Swapping residues in a minibinder for an ASCH domain-containing protein

The target is an ASCH domain-containing protein from Actinomycetes: MWPRIGALRTLALGTPGELRATLNTLVLAGVKTATAGRLAEYAEEGEELEQVGERLVLVDDNDALAGVVEITGVEVVRFGDVPWEFARAEGEGDRSIEEWRAGHSAYWARLGTPVDDDTPIVCLRLRLVSGGEGGVASGDLGT

The starting binder is: GRERIIRMLSAQLREQKEILAMLRRLAEIVGQGNPELIQAQAAVIQVIFFLRKEIRRLRGDDADDDDDDFYV

Computed backbone of the complex, before any changes:
């Protein structure tokens, strides 16, 4: 199961290190408004899909709060069917859906969890609610 | 030619990575939640993404040894 902070699940983007720091910065800047994961990971972790309106705690490498996001969309699609509009919302610099697919295929292969066009992908839309601890209002953590 | 463009873009990429490292050190001093520093870091990251992808396009499929590991 993924860790919780207060009543909220955590969102750990990418792998620890430079990639996580980069992706977190893009969320905090409002550039990244979407993220993709393998549906199989939810079963492996014993987790249900996120729901629209659910808040998640964006975390750094120390599992410390980097920000709070709200889920604004949840869709499960085949990897080969992920639309360009979603890939653009990920804000990761891809210039076409083909570039997005190549990059994400390589990423999951490096992790030992390769995907193909038929692999179910959870496509999350999200928005920043607050950045860092200095910006967290008392109600943002769901407790 | 193409090789000269790749060398120029690679030099720019190294400069942008140095700028990002400096901004991250400044954020450690000033505070990780500083919105101007967050925006500055994001702008540099977007340039880094562009440079990496352009270098990869110009080199073809053998660019994997250096700096183009960022995908999620």
């Amino acid at each position: 199961m993924w860790p919780r902070i207060g009543a909220l699940r955590t969102l750990a983007l990418g792998t620890p290190g430079e990639l996580r720091a980069t992706l977190n910065t893009l969320v905090l800047a409002g550039v990244k408004t979407a993220t993709a994961g393998r549906l199989a990971e939810y079963a492996e972790e014993g987790e249900e899909l996120e729901q629209v309106g659910e808040r998640l705690v964006l975390v750094d490498d120390n599992d410390a709060l980097a920000g709070v996001v709200e889920i604004t969309g949840v869709e499960v699609v085949r990897f080969g069917d992920v639309p360009w509009e979603f890939a653009r919302a990920e804000g990761e610099g891809d210039r076409s859906i083909e570039e997005w697919r190549a990059g994400h295929s390589a990423y999951w292969a490096r992790l030992g969890t390769p995907v193909d066009d038929d692999t179910p992908i959870v496509c999350l839309r999200l928005r920043l609610v607050s950045g860092g601890e200095g910006g967290v209002a008392s109600g943002d953590l769901g407790t | 030619g193409r090789e000269r463009i790749i060398r120029m873009l690679s030099a720019q990429l190294r400069e942008q990575k140095e700028i990002l490292a400096m901004l991250r050190r400044l954020a450690e001093i000033v505070g990780q939640g500083n919105p101007e520093l967050i925006q500055a870091q994001a702008a540099v990251i977007q340039v880094i993404f562009f440079l990496r992808k352009e270098i990869r396009r110009l080199r073809g499929d053998d660019a994997d040894d250096d700096d183009d590991d960022f995908y999620v």

All structures and binding changes here are computed predictions, with nothing measured in the lab.

Q: Should the binder with F49L, D68E, F70W and Y71I be considered a gain-of-binding design?

A: Yes, it is predicted to gain binding and becomes the incumbent, the base for further swaps. In the binder's tail loop, the longer E68 reaches target R110 for a salt bridge, and the broader W70 rests against target E18 and T22. I71, like Y71, only grazes the target. On helix 2, L49 keeps target E92 but gives up T22, L26 and G93. Better tail anchoring may explain the gain, though no swap is isolated.

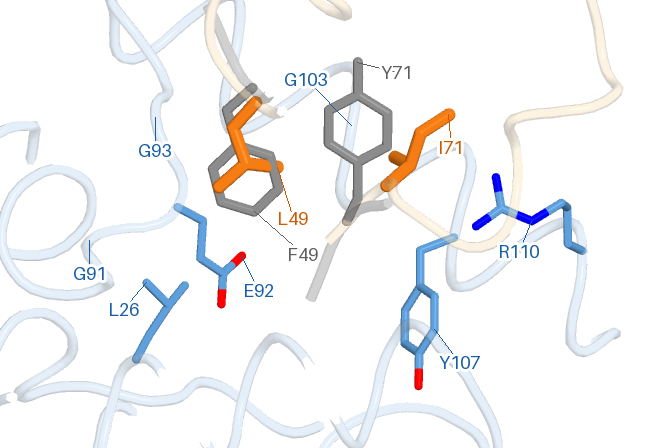
F49L and Y71I near target L26, E92, Y107 and R110, with old side chains gray, new ones orange and target residues blue. Only one of the repeated predictions is pictured each time, with dashes for its possible hydrogen bonds; the description keeps to bonds found in a majority of the models.

Q: My colleague thinks adding P35Q and R52I weakens binding. Is that true?

A: No, predicted binding is stronger, and both helix 2 swaps join the incumbent. Q35 brushes target L28 and A29, where proline had no steady contact, and position 52 stays off the target. Binder K53 trades packing on target D94 for a hydrogen bond to E92's backbone. These small changes hardly explain the gain.

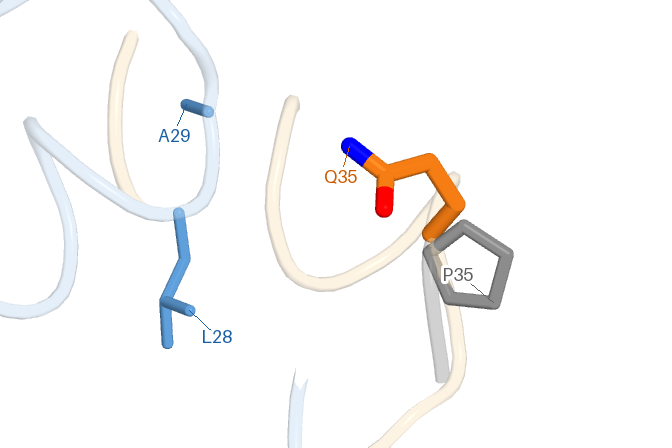
P35Q beside target L28 and A29.

Q: Could you tell me whether I38A, Q46I, E54Y and I71V are likely to hurt the interaction?

A: Yes, they likely hurt it badly, so the incumbent stays. A38 still meets target L28 and A29, but with less hydrophobic surface. I46 loses target V31, and uncharged Y54 forfeits the salt bridge to target R95. V71 retains the backbone hydrogen bond to target R110 that I71 makes in the incumbent, suggesting the trouble lies on helix 2.

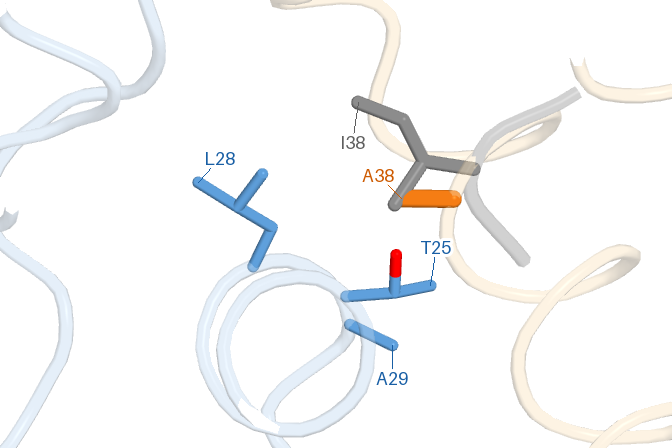
I38A with target T25, L28 and A29.

Q: Are D62K and W70L expected to enhance or reduce affinity?

A: They are expected to reduce it sharply, and no reliable binding arrangement emerges. D62 has no steady target contact in the incumbent, whereas W70 lies against target E18, so losing the broad ring is the likelier cause.

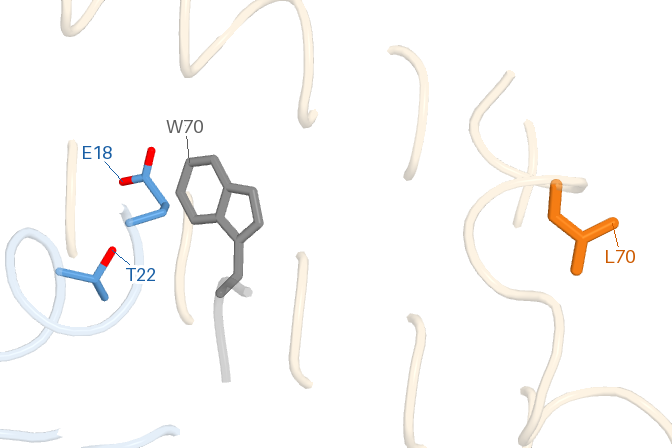
W70L, overlaid on the incumbent's pose, near target E18 and T22.

Q: Does the design with I45L and E68Q count as a gain of binding?

A: No, predicted binding is about neutral, and the incumbent stays. L45 holds target T22 and T25 but loses L26, while binder L49 picks up T22. Q68 still lies against target R110 without the salt bridge, so that charge pair appears dispensable here.

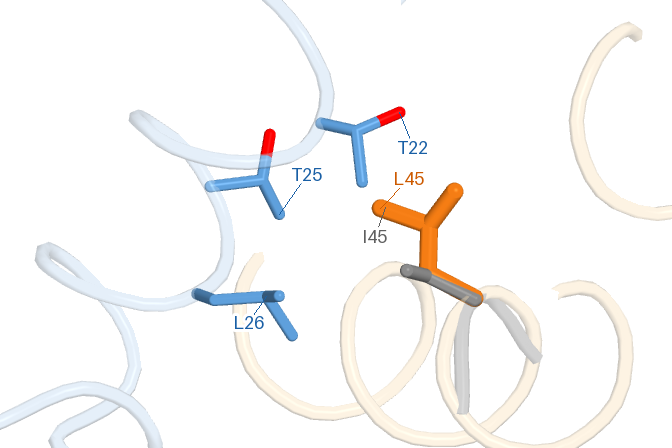
I45L against target T22, T25 and L26.

Q: Is my colleague correct that A42V with I45Y binds more poorly than the incumbent?

A: Yes, far more poorly in the prediction. V42 presses on target L26, which alanine only skimmed, and Y45 keeps T22 and L26 but loses T25. Binder Q39 and Q46 let go of target A29 and V31. The added bulk may pry helix 2 from its seat.

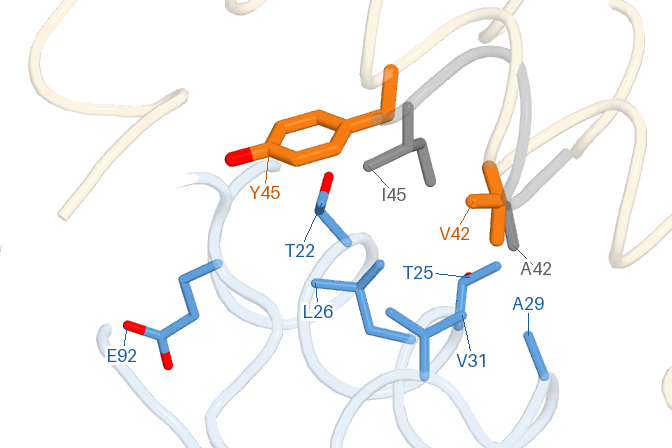
A42V and I45Y near target T22, T25, L26, A29 and V31.

Q: Are I45Q and E54W likely to hurt the interaction?

A: Yes, severely, and the prediction finds no dependable placement for the binder. Glutamine puts a polar amide where isoleucine covered target T22, T25 and L26, and tryptophan removes the charge that paired with target R95. Either could be responsible.

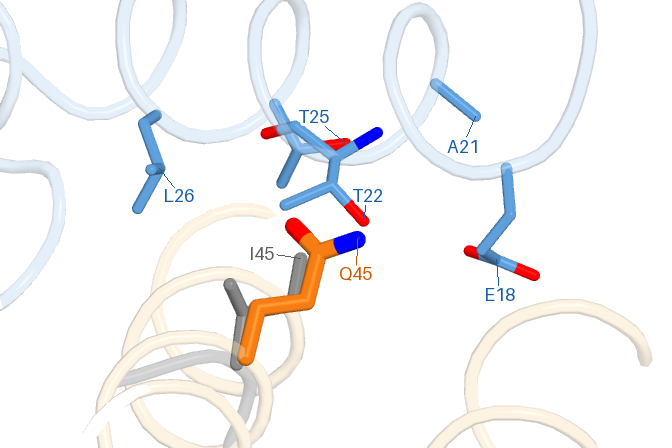
I45Q, superimposed on the incumbent's pose, by target T22, T25 and L26.

Q: What are Q46P, R59N, E68A and I71E expected to do to affinity?

A: They are expected to reduce it greatly. P46 loses target V31, and a mid-helix proline probably distorts helix 2. A68 touches target R110 without a salt bridge, E71 preserves the backbone bond to it, and position 59 remains out of contact.

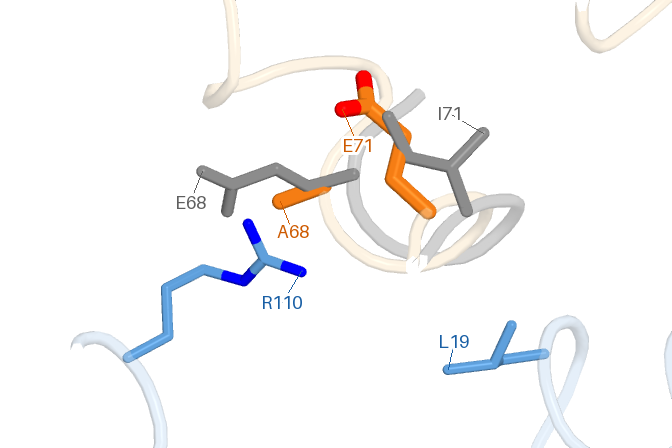
E68A and I71E near target L19 and R110.

Q: Should L49F, E68D, W70F and I71F be considered a gain-of-binding set?

A: No, the design is predicted to lose binding. F49 regains target T22, L26 and G93, and F70 still meets E18. However, D68 only grazes target R110, F71 drops the backbone bond to it, and binder V72 shifts from target L19 to L23. A loosened tail may outweigh the wider contact at 49.

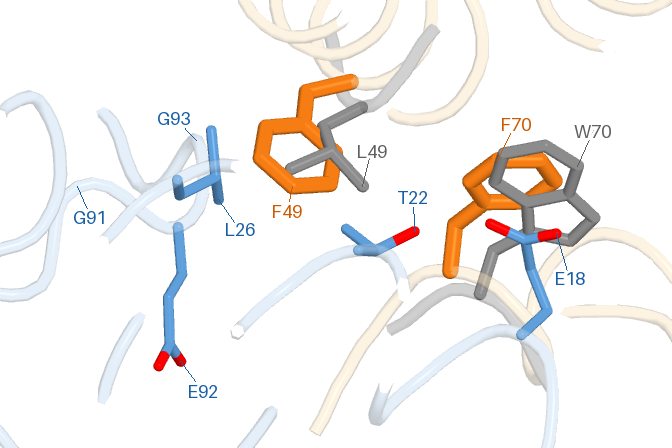
L49F and W70F near target E18, T22, L26 and E92.

Q: My colleague suspects that I45L with R57E binds more poorly. What is your opinion?

A: The prediction agrees, by a wide margin. L45 again loses target L26, a change tolerated earlier, so suspicion falls on R57E in helix 2. It replaces a like-charge approach to target R95 with a salt bridge, but brings its negative charge near target E99. Repulsion from this acidic neighborhood may outweigh the new pair.

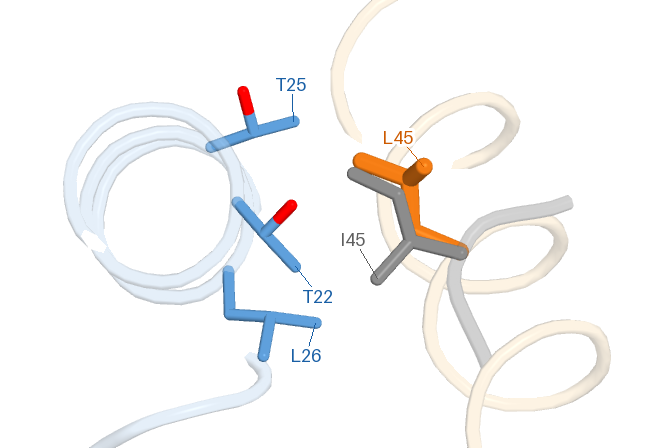
I45L beside target T22, T25 and L26.

Q: Would you say R24Q, A42L, D69M and I71V are likely to hurt?

A: Yes, the predicted loss is large. On helix 1, Q24 trades a salt bridge to target E18 for contact with A21 and a hydrogen bond to T22. L42 presses on target A29 and V31, which binder Q39 and Q46 lose, again suggesting crowding. In the tail, M69 and V71 give up backbone bonds to target L19 and R110, instead touching E18 and G103/Y107, respectively.

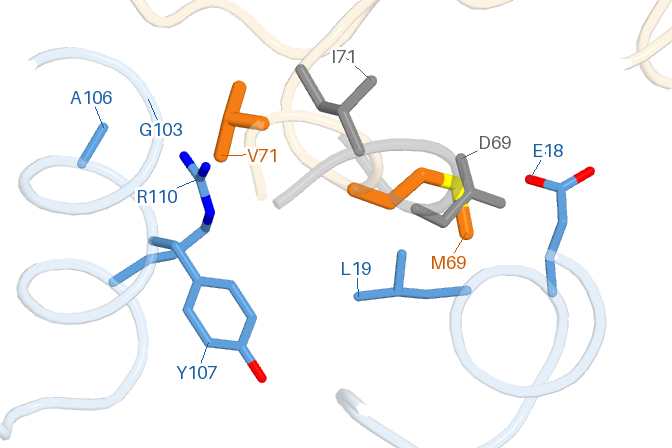
D69M and I71V near target E18, L19, G103, Y107 and R110.

Q: Are E68D and V72I expected to be affinity-enhancing or affinity-reducing?

A: They are expected to be neither, and the incumbent stays. D68 keeps the salt bridge to target R110, and I72 rests on target L19, H104 and Y107 just as valine does. Both swaps preserve chemistry and contacts.

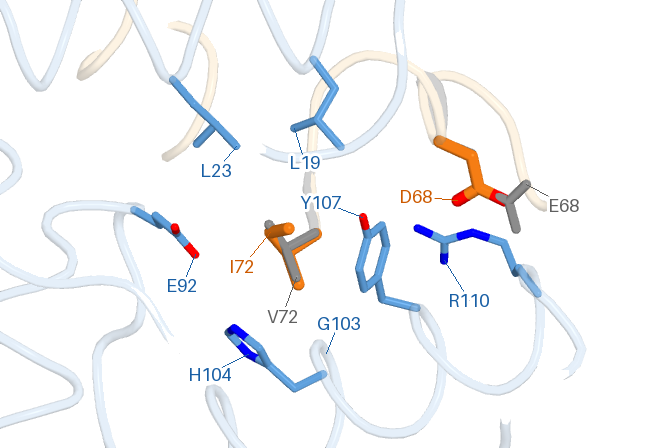
E68D and V72I with target L19, H104, Y107 and R110.

Q: Is the design with R24E and K53T a gain-of-binding variant?

A: No, predicted binding falls steeply, with no trustworthy pose. E24 would put an acid opposite target E18. The short, neutral T53 cannot replace lysine's salt bridge to target D94 and is unlikely to reach E92's backbone. Both swaps remove a positive charge facing an acid.

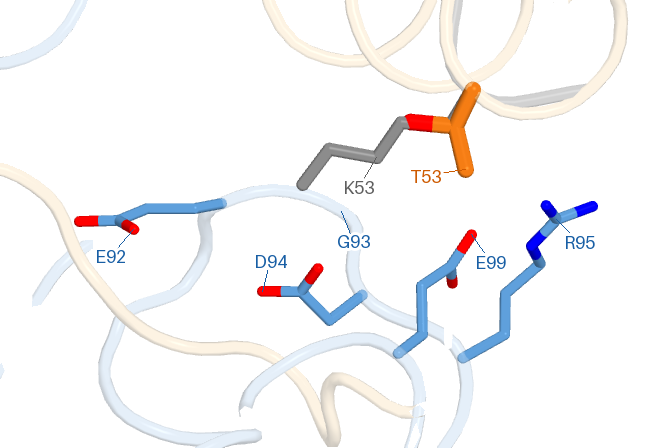
K53T, placed on the incumbent's pose, near target E92, D94 and E99.

Q: Is it true, as my colleague thinks, that Q35L, L49Y, K53R and E54D weaken binding?

A: Yes, the modelled binding is weaker. Y49 adds a hydrogen bond to target T22 and contact with L26, R53 pairs with both D94 and E99, and D54 keeps R95. L35 leaves the target, and binder Q46 loses target V31. The richer contacts do not explain the decline, though larger side chains might displace helix 2.

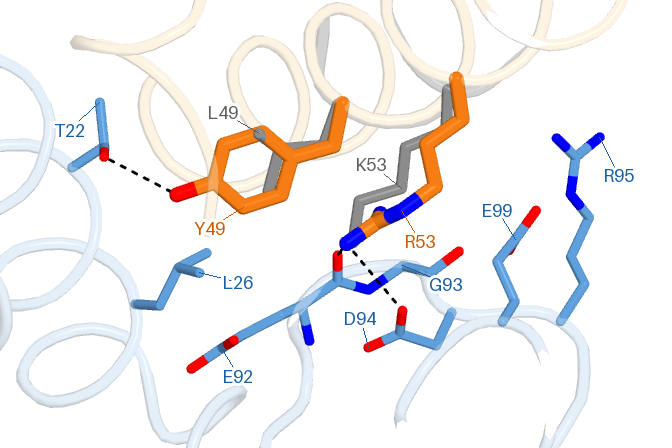
L49Y and K53R among target T22, L26, E92, D94 and E99.

Q: Could you let me know whether A42Y and K53R are likely to hurt?

A: Yes, they likely hurt a great deal. R53 again pairs with target D94 and E99. Y42 covers target L26, A29 and V31, while binder I45, Q39 and Q46 lose their packing on those same residues. The ring seems to act as a wedge, consistent with the other enlargements at 42.

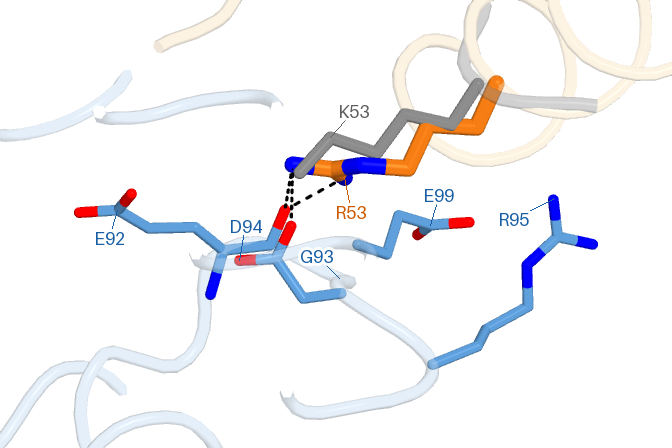
K53R with target E92, G93, D94 and E99.

Q: Should we expect Q41H and K53Y to raise or lower affinity?

A: Expect a large reduction, with no convincing bound arrangement. Binder Q41 only skims target T25, whereas K53 bonds to target E92 and D94. As with threonine, losing the positive charge at 53 is a plausible cause, though neither swap is tested alone.

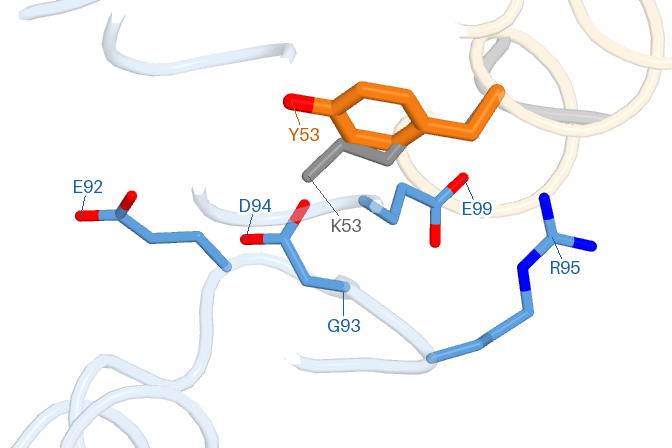
K53Y, mapped onto the incumbent's pose, near target E92, D94 and E99.

Q: Do Q35R, D62K, E68A and I71E make a gain-of-binding design?

A: No, it is predicted to lose binding. R35 and K62 make no steady contact. A68 loses the salt bridge to target R110, E71 keeps its backbone bond, and binder K53 loses its bond to target E92. The drop is milder than when these tail swaps accompanied Q46P, or D62K accompanied W70L, which adds suspicion to those partners.

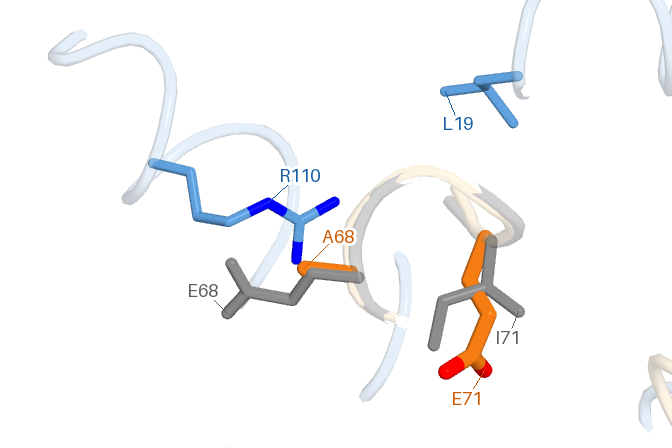
E68A and I71E beside target L19 and R110.

Q: My colleague expects poorer binding from I45S, L49M, E68D and V72A. Do you agree?

A: Yes, predicted binding is far poorer. Small, polar S45 merely brushes target T22, abandoning T25 and L26, and A72 loses target L19. M49 reaches target T22 and L26, and D68 keeps its salt bridge, but apparently neither makes up for the lost hydrophobic packing.

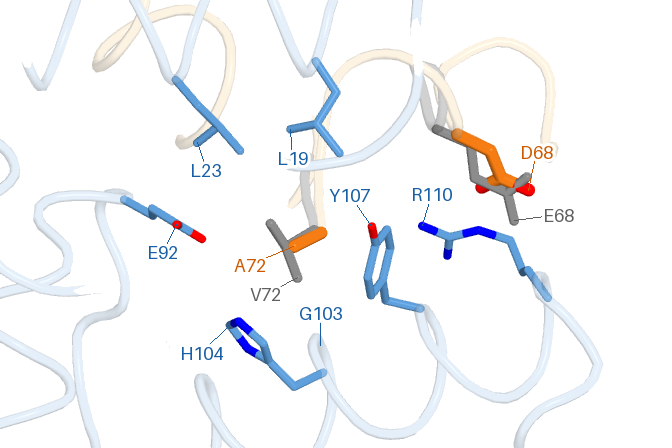
E68D and V72A near target L19, H104, Y107 and R110.

Q: Are R24V, Q35M, F50N and R57E likely to hurt the interaction?

A: Yes, the predicted harm is large, and the binder shifts position. None of the new residues holds a steady contact. V24 loses the salt bridge to target E18, binder E54 loses target R95, and binder V72 leaves target L19. Altered charges at 24 and 57 may drive the move.

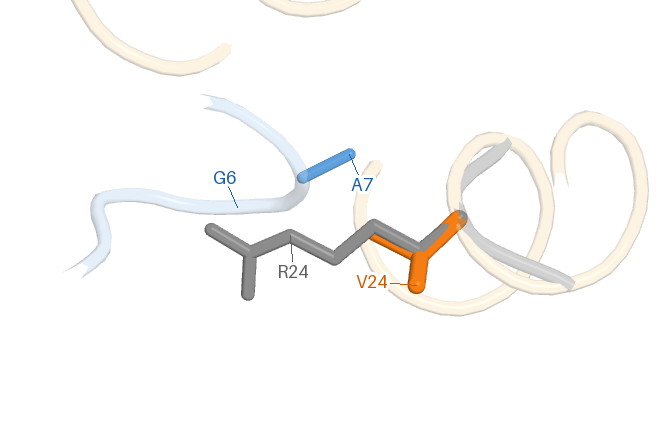
R24V, with the old binder laid onto the new pose, near target G6 and A7.

Q: Which design is best overall?

A: The incumbent carrying P35Q, F49L, R52I, D68E, F70W and Y71I, which has a confidently modelled interface and far better predicted binding than the start: GRERIIRMLSAQLREQKEILAMLRRLAEIVGQGNQELIQAQAAVIQVILFLIKEIRRLRGDDADDDDEDWIV

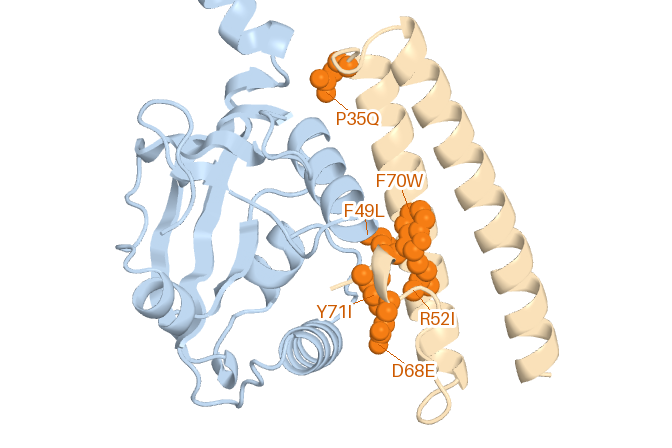
The final complex, with the target pale blue, the binder pale orange and side chains that differ from the start as orange spheres.

Q: What does this target want from a binder?

A: Most swaps come in groups, so these preferences are inferred. The predictions favor a close-fitting helix 2, with I38 on target L28 and A29, isoleucine or leucine at 45 over T22 and T25, and leucine at 49 against E92. A small A42 appears to let binder Q39 and Q46 reach target A29 and V31.

They also favor matched charges: binder R24 to target E18, K53 to D94, and E54 to R95. In the tail, they favor tryptophan at 70 against target E18, valine or isoleucine at 72 on L19, H104 and Y107, and backbone bonds from 69 and 71 to L19 and R110. Position 68, facing target R110, accepts glutamate, aspartate or glutamine.

The predictions disfavor bulk at 42, polar residues at 45, proline at 46, an uncharged 53, glutamate at 57 and smaller side chains at 70. Extra contacts alone do not ensure better predicted binding, especially when they displace existing ones.